The target is a MaoC family dehydratase from Sphingomonas.

Target sequence: MAGRFYDQWKVGDRLVHDIRRTVTETDNLLFSTMTHNPQPLHLDAEAARASEFGQILVNGTFTFALMVGLSVGDTTLGTLVANLGYDKLIHPQPVFLGDTLRAETEVVELRDSRSRPDAGIVTFRHQLFNQRDAVVCDCLRAALLRRTGS

Starting nanobody, numbered sequentially along the chain: QVQLVESGGGLAQAGGSLRLSCAASGRTDGIFEMAWFRQPPGKEREFVAAGLWGSGSTYYADSVKGRFTISRDNAKNTVYLQMNSLKPEDTAVYYCAAEVIAPSEDLEFDMYWGQGTQVTVSS

The predicted pose of the binder on its target:
């Protein structure tokens, strides 16, 4: 178990997650088709070459899912009761095939659960960076986490 | 806004059973957890049971574990507390509570309470 319990977090805590992921054609193709996103920008190299991007644009919902997933192992693994919501999801810069992505997470707010004594709500800020340290995805996420001893 | 209305309280004999209901109405789409609390005569309000709205995750106070069960009927927006093997020390006003995440630009969390229903357990 690598996650932290609610009472082990402090506002301002920041984690640099160890795992990086290079985005492959298979990642983008599978995610886009599995989720029924038919955008030629993601799936048609000729259309993408003609676009403002000049190449296949990685599906932004994939990069969002990856960002959260890269954070799980050392934040909420084994301590999560539920994800409560996401807010302010933005894609400041595009992601292309071959980009190598890493995530960082900051605790921006802590709030005791008023409905159950064994948990609290952590508001995380998740950020995803490419190999040039540009932010490519950013969101807030509220998670209900267990306390120690629960 | 969320309104909670408890029902099903009353008199029971020790060893008996009661089933409390809590009907939720209003803006219920943000509820993530429902809970039961109780206030015994002359004592502070204390936690009894909680259930995560979208899943089967539940949590119980030690004093009621194995005797009380929280459950839900999604079609009716109703949460239940099945109270079995009742004891005189279970005598209290029972309150339903809901914790809610508001659908807004900022993540906000609110707590709503019902009016309470009396449970009296005689020996």
């Amino acid at each position: 178990m690598a996650g932290r319990f609610y009472d082990q977090w402090k506002v301002g805590d920041r984690l640099v997650h160890d795992i990086r992921r290079t985005v492959t054609e298979t990642d983008n193709l599978l995610f886009s088709t599995m989720t029924h996103n038919p955008q030629p920008l993601h799936l048609d190299a000729e259309a993408a070459r003609a676009s403002e991007f000049g190449q296949i644009l990685v599906n932004g919902t994939f990069t969002f899912a990856l960002m959260v997933g890269l954070s799980v192992g050392d934040t909420t693994l084994g301590t999560l009761v539920a994800n409560l919501g996401y807010d302010k999801l933005i894609h400041p810069q595009p992601v292309f095939l071959g980009d190598t992505l890493r995530a960082e997470t900051e605790v921006v707010e802590l709030r005791d659960s008023r409905s159950r004594p064994d948990a609290g709500i952590v508001t995380f800020r998740h950020q995803l960076f490419n190999q040039r340290d540009a932010v490519v995805c950013d969101c807030l996420r509220a998670a209900l986490l267990r306390r120690t001893g629960s | 806004q969320v309104q909670l209305v408890e029902s099903g309280g009353g008199l029971a004999q020790a060893g008996g059973s009661l089933r409390l209901s809590c009907a939720a109405s209003g803006r219920t789409d943000g509820i993530f957890e429902m809970a039961w609390f109780r206030q015994p005569p002359g004592k502070e309000r204390e936690f009894v049971a909680a259930g995560l709205w979208g899943s089967g995750s539940t949590y119980y106070a030690d004093s009621v574990k194995g005797r009380f069960t929280i459950s839900r009927d999604n079609a009716k927006n109703t949460v239940y507390l099945q109270m079995n093997s009742l004891k005189p020390e279970d005598t209290a006003v029972y309150y339903c509570a809901a914790e809610v995440i508001a659908p807004s630009e900022d993540l906000e969390f609110d707590m709503y309470w019902g009016q309470g229903t009396q449970v009296t357990v005689s020996s």

Nothing here is measured in a lab: every structure and every verdict is a computed prediction.

## Step 1: Positions 35 and 50

What happens when the nanobody gets leucine in place of Ala35 in CDR1 and glutamate in place of Ala50 in CDR2?

Result: The pair scores below the starting design, which remains the reference. Ala35 rests against the target's Ser115, while Ala50 grazes Ser115 and Arg116. The variant has no reliable placement on the target. Larger side chains may crowd this loop, though neither substitution can be blamed individually.

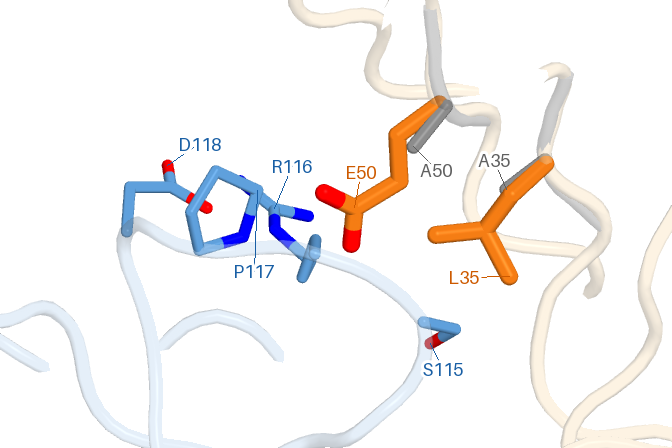
Leu35 and Glu50 laid onto the earlier pose near target Ser115 to Asp118, with old side chains gray, new ones orange and target residues blue. Here and below, any dashes link polar atoms that lie close in one sampled model; a bond that most other predictions lack is treated as absent in the text.

## Step 2: Position 59

How does tryptophan in place of Tyr59 in CDR2 fare?

Result: It is disfavored by the calculation. The tyrosine lies against the target's Pro117 and Asp118, but with tryptophan the model cannot settle on a binding mode. The double ring may be too bulky here.

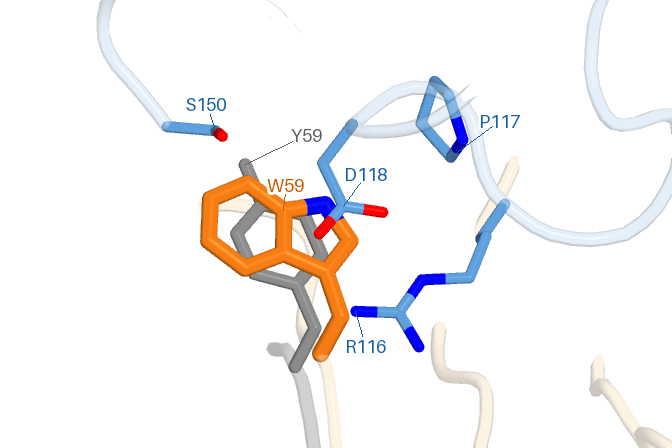
Tryptophan in place of Tyr59, with target Arg116, Pro117 and Asp118.

## Step 3: Position 99

What does tryptophan in place of Glu99 do in CDR3?

Result: Predicted binding is weaker. Glu99 hydrogen-bonds to the target's Ser113 and Ser115 and to the backbone of Arg114 and Ser115, and it forms a salt bridge with Arg114. Tryptophan has no carboxylate to accept those bonds, which probably explains why the complex becomes uncertain.

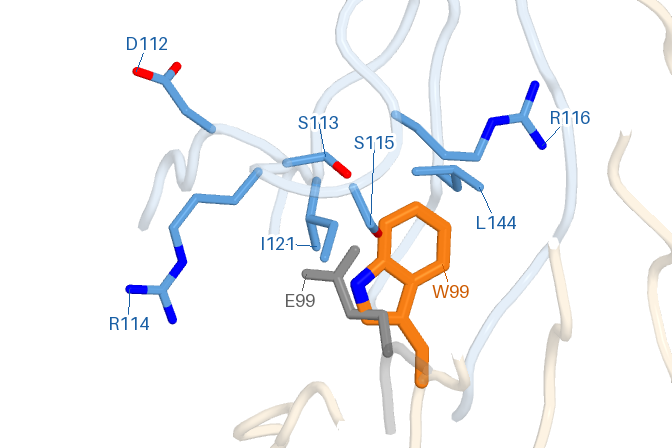
Tryptophan in place of Glu99, beside target Asp112 to Arg116.

## Step 4: Position 59

What about leucine in place of Tyr59?

Result: This substitution is predicted to be beneficial, and the variant becomes the reference. Leucine keeps the contact with the target's Asp118 and trades Pro117 for Arg116. The backbone of the nanobody's Ser57 also gains a hydrogen bond to Arg116, so the smaller side chain may let CDR2 settle differently against the loop.

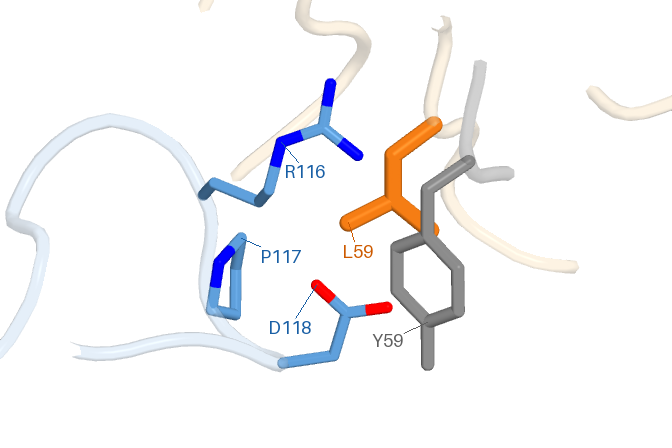
Leucine in place of Tyr59, with target Arg116, Pro117 and Asp118.

## Step 5: Positions 50 and 52

How does CDR2 respond to glutamate in place of Ala50 and arginine in place of Leu52?

Result: The variant scores far below the reference. Leu52 makes a hydrophobic contact with the target's Val81, and Ala50 sits at the edge of Ser115 and Arg116. No convincing arrangement emerges with the two charged residues. Burying either charge could be costly, and although Glu50 also appears in step 1, it is never tested alone.

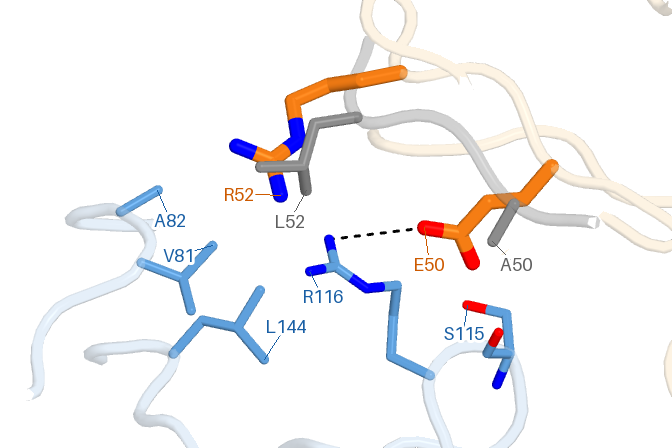
Glu50 and Arg52, with target Val81, Ala82, Ser115 and Arg116.

## Step 6: Positions 106 and 111

What follows from alanine in place of Asp106 and valine in place of Met111, both in CDR3?

Result: Together they are predicted to be neutral, and the reference is kept. Ala106 gives up a salt bridge to the target's Lys88, while its backbone hydrogen-bonds to Asp87. Val111 still touches the target's Arg114 but no longer reaches Ser115. The lost contacts seem dispensable, unless the changes offset each other.

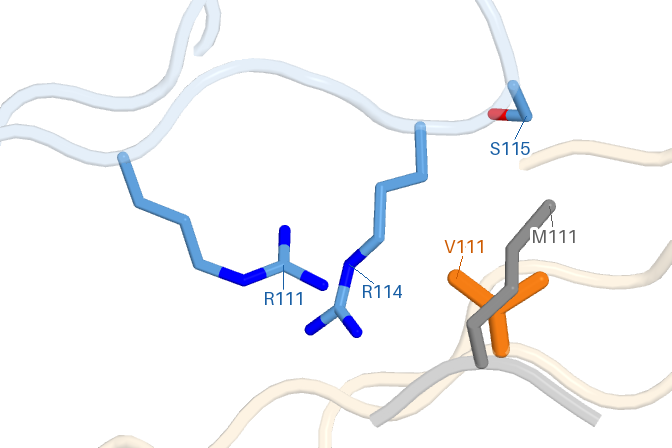
Valine in place of Met111, with target Arg111, Arg114 and Ser115.

## Step 7: Position 99

What is the effect of histidine in place of Glu99?

Result: It is predicted to be strongly deleterious. The glutamate's hydrogen bonds span the target's Ser113 to Ser115, and with histidine the nanobody has no dependable position. Although polar, histidine lacks a negative charge and probably cannot accept several bonds in the same geometry.

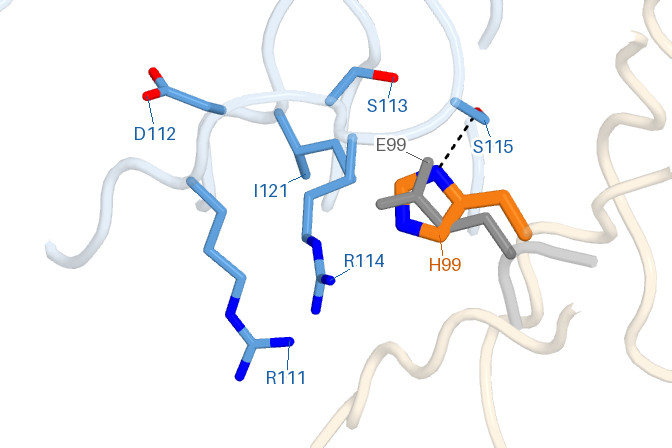
Histidine in place of Glu99, beside target Arg111 to Ser115.

## Step 8: Positions 52 and 99

How do aspartate in place of Leu52 and serine in place of Glu99 perform?

Result: Predicted binding is much weaker, and the model finds no clear way to dock the variant. Aspartate brings a charge to the position that meets the target's nonpolar Val81, while serine is probably too short to reproduce glutamate's bonds to Ser113, Arg114 and Ser115. Either change could be responsible.

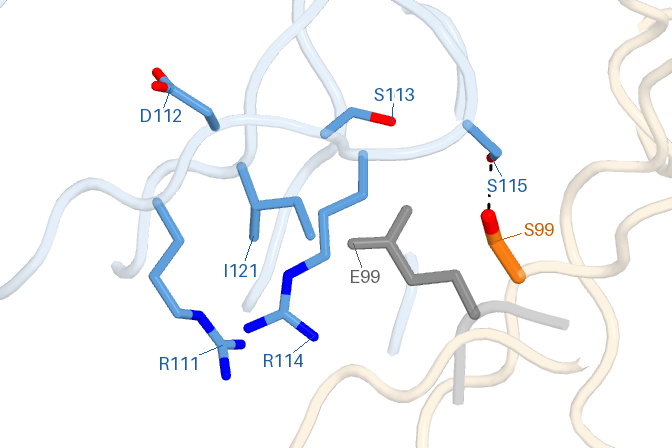
Serine in place of Glu99, beside target Arg111 to Ser115.

## Step 9: Position 58

What does tyrosine in place of Thr58 do in CDR2?

Result: It is strongly disfavored by the calculation, with no trustworthy model of the complex. Thr58 only brushes the target's Arg116, so the contacts do not explain a loss this large.

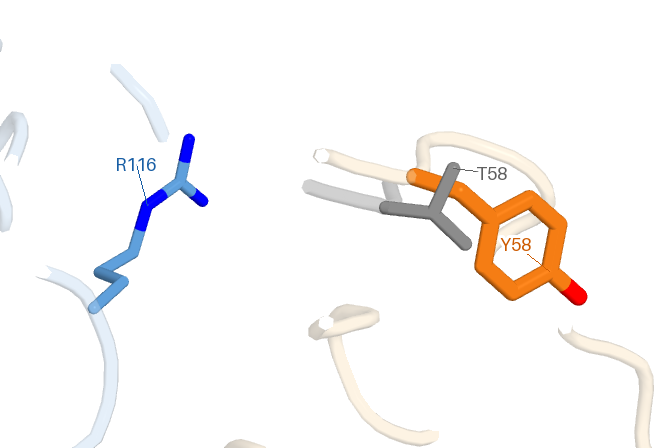
Tyrosine in place of Thr58, with target Arg116.

## Step 10: Position 57

How does aspartate in place of Ser57, also in CDR2, compare?

Result: It is predicted to stabilize the complex and is carried into a new reference. The backbone hydrogen bond to the target's Arg116 survives, and the carboxylate adds a salt bridge to that same arginine. The nanobody's Leu59 also picks up a contact with target Pro117. Charge pairing is the likely source of the gain.

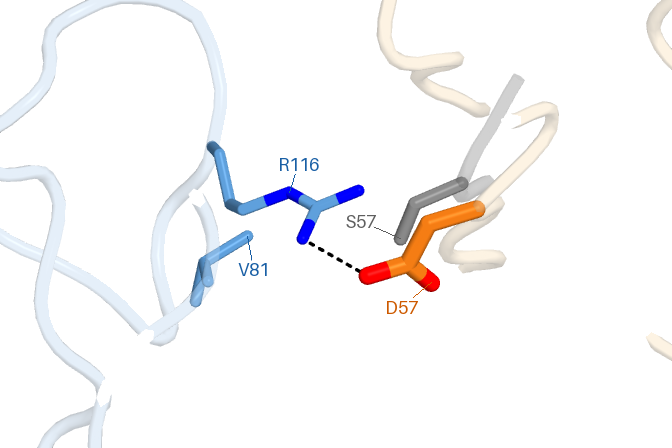
Aspartate in place of Ser57, with target Val81 and Arg116.

## Step 11: Positions 57, 101, 109 and 111

What happens with tyrosine in place of Asp57, methionine in place of Ile101, isoleucine in place of Phe109 and glutamate in place of Met111?

Result: The combination scores far below the reference. It removes Asp57's salt bridge and alters three CDR3 contacts: Ile101 with target Leu84, Phe109 with target Leu84, Arg111, Ile121 and Ala142, and Met111 with target Arg114 and Ser115. The variant's placement is unresolved, and no single cause can be isolated.

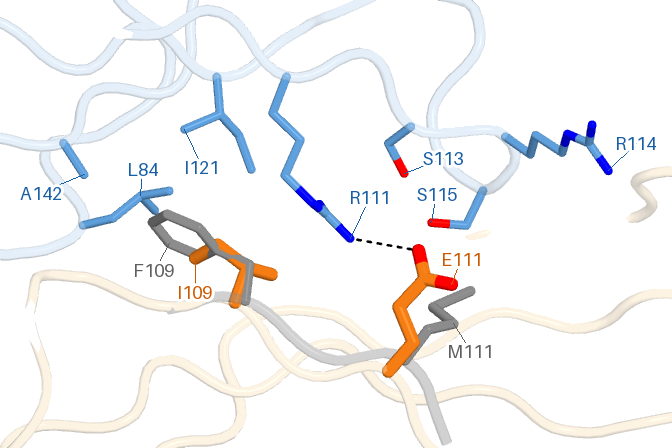
Ile109 and Glu111, with target Leu84, Arg111, Arg114 and Ile121.

## Step 12: Positions 105 and 107

What do proline in place of Glu105 and phenylalanine in place of Leu107 bring to CDR3?

Result: The variant scores about level with the reference and is not adopted. Glu105 hardly meets the target's Asp87, whereas Pro105 makes a backbone hydrogen bond to Lys88. Phe107 keeps leucine's contacts with target Asp87, Leu140, Arg141 and Ala142 and extends to Gly85, Tyr86 and Thr123. The nanobody's Leu59 loses touch with Pro117. Broader contact does not by itself ensure a better prediction.

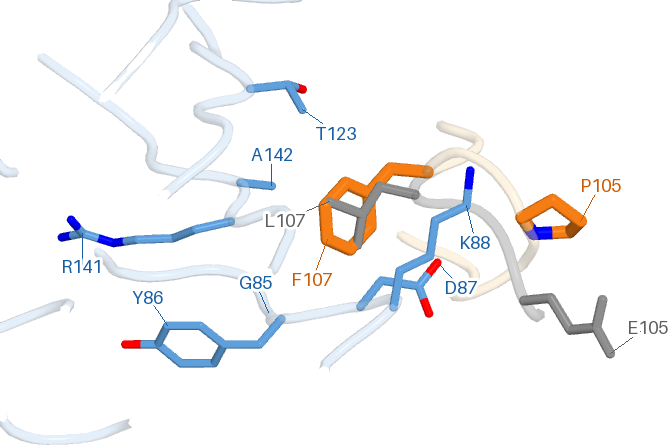
Pro105 and Phe107, with target Gly85 to Lys88, Thr123 and Ala142.

## Step 13: Positions 33, 105, 109 and 111

How does the nanobody fare with asparagine in place of Glu33, glycine in place of Glu105, tyrosine in place of Phe109 and leucine in place of Met111?

Result: The set is predicted to destabilize the complex. In CDR1, Asn33 keeps a hydrogen bond to the target's Ser115 but forfeits the salt bridge to Arg116. Gly105 stays peripheral, and Leu111 retains only target Arg114. Tyr109 hydrogen-bonds to the Arg114 backbone but leaves Leu84 and Ala142, while the nanobody's Leu52 slips off Val81. Poorer hydrophobic packing may contribute, but this variant cannot separate the effects.

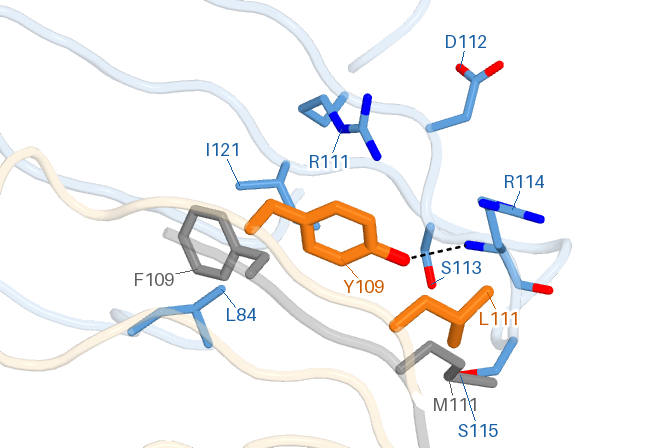
Tyr109 and Leu111, with target Leu84, Arg111, Arg114 and Ile121.

## Step 14: Position 109

What does tyrosine in place of Phe109 do alone?

Result: Predicted binding is much weaker. The ring still meets the target's Arg111 and Ile121, and the residue gains a hydrogen bond to Thr123, but it again loses Leu84 and Ala142. The nanobody also loses Asp57's backbone bond to Arg116 and a salt bridge from Glu99 to target Arg111. The added hydroxyl seems to displace the ring from its hydrophobic seat, making it a plausible contributor in step 13 too.

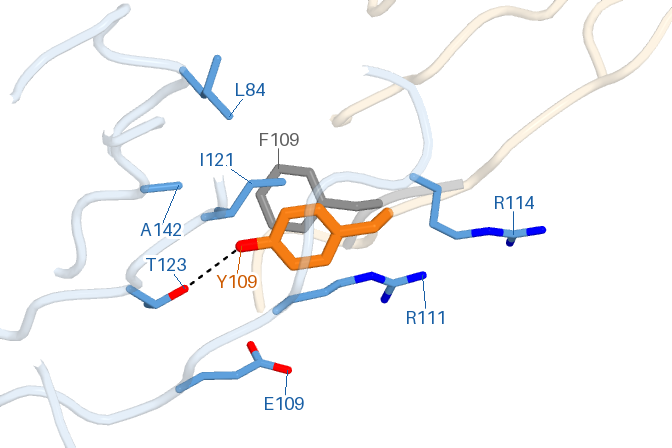
Tyrosine in place of Phe109, with target Leu84, Ile121, Thr123 and Ala142.

## Step 15: Positions 104, 105, 107 and 111

How does CDR3 take glycine in place of Ser104, glycine in place of Glu105, phenylalanine in place of Leu107 and leucine in place of Met111?

Result: The group is favored by the calculation, and all four enter the reference. Position 104 has no lasting target contact before or after, and 105 still just skims target Asp87. Phe107 covers the same enlarged patch as in step 12. Leu111 keeps target Arg114 but loses Ser115, and Glu99's salt bridge to target Arg111 goes. Flexible glycines might help the ring settle, though no single substitution can claim the gain.

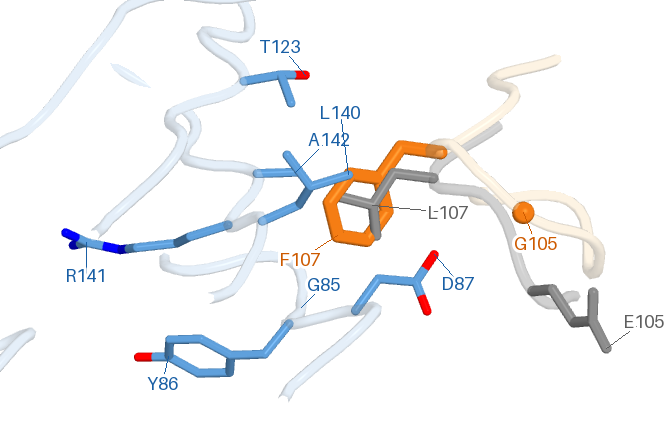
Gly105 and Phe107, with target Gly85 to Asp87 and Leu140 to Ala142.

## Step 16: Positions 33 and 59

What comes of asparagine in place of Glu33 with tyrosine in place of Leu59?

Result: The pair scores above the reference, and both are kept. Asn33 retains the hydrogen bond to the target's Ser115 and the contact with Arg116, without the salt bridge. The restored Tyr59 lies against Pro117 and Asp118. The nanobody's Phe32 gains target Leu144, and Asp57 exchanges its backbone bond to Arg116 for an extra salt bridge to Arg146. Since leucine is favored in step 4, the preference at 59 may depend on its surroundings, or Asn33 may supply the gain.

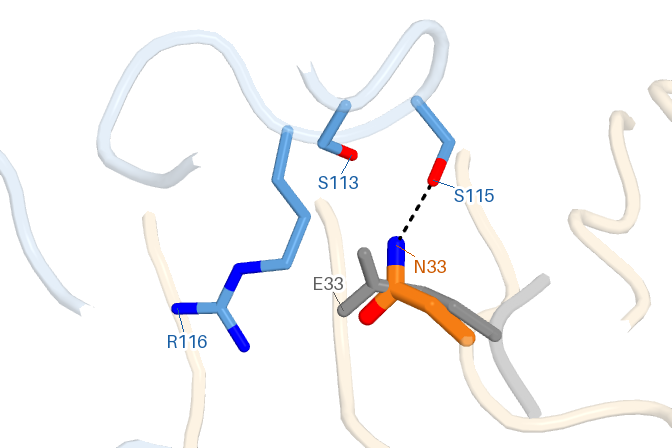
Asparagine in place of Glu33, with target Ser113, Ser115 and Arg116.

## What the predictions favor

The best design comes from step 16 and scores far above the start, with a confidently modelled interface. It differs from the start by Asn33, Asp57, Gly104, Gly105, Phe107 and Leu111.

Its sequence: QVQLVESGGGLAQAGGSLRLSCAASGRTDGIFNMAWFRQPPGKEREFVAAGLWGSGDTYYADSVKGRFTISRDNAKNTVYLQMNSLKPEDTAVYYCAAEVIAPGGDFEFDLYWGQGTQVTVSS

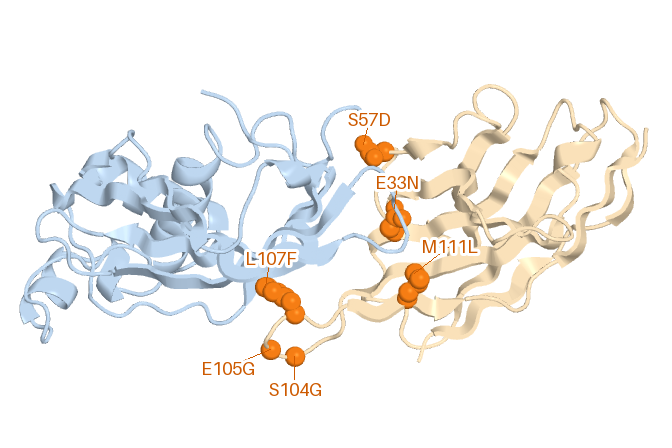
The final complex, with the target pale blue, the nanobody pale orange and side chains that differ from the start as orange spheres.

Along the target's Ser113 to Asp118 loop, the predictions favor precise polar partners. The nanobody's Glu99 hydrogen-bonds to the serines and backbone, and every variant replacing it scores lower. Asp57 pairs with target Arg116 and Arg146, while neutral Asn33 can serve Ser115. Position 59 accepts tyrosine or leucine, depending on context.

On the target's strands, the predictions favor nonpolar side chains: Phe109 against Leu84, Ile121 and target Arg111, Phe32 and Ile101 against Leu84, and Leu52 against Val81 and Ala82. Leucine or phenylalanine fits at 107, beside target Asp87 and Leu140 to Ala142.

The clearest things to avoid are tyrosine at 109 or 58, tryptophan at 59 and losing the glutamate at 99. Larger residues at 35 and 50 and charges at 52 also look unfavorable, although that evidence comes only from combined substitutions.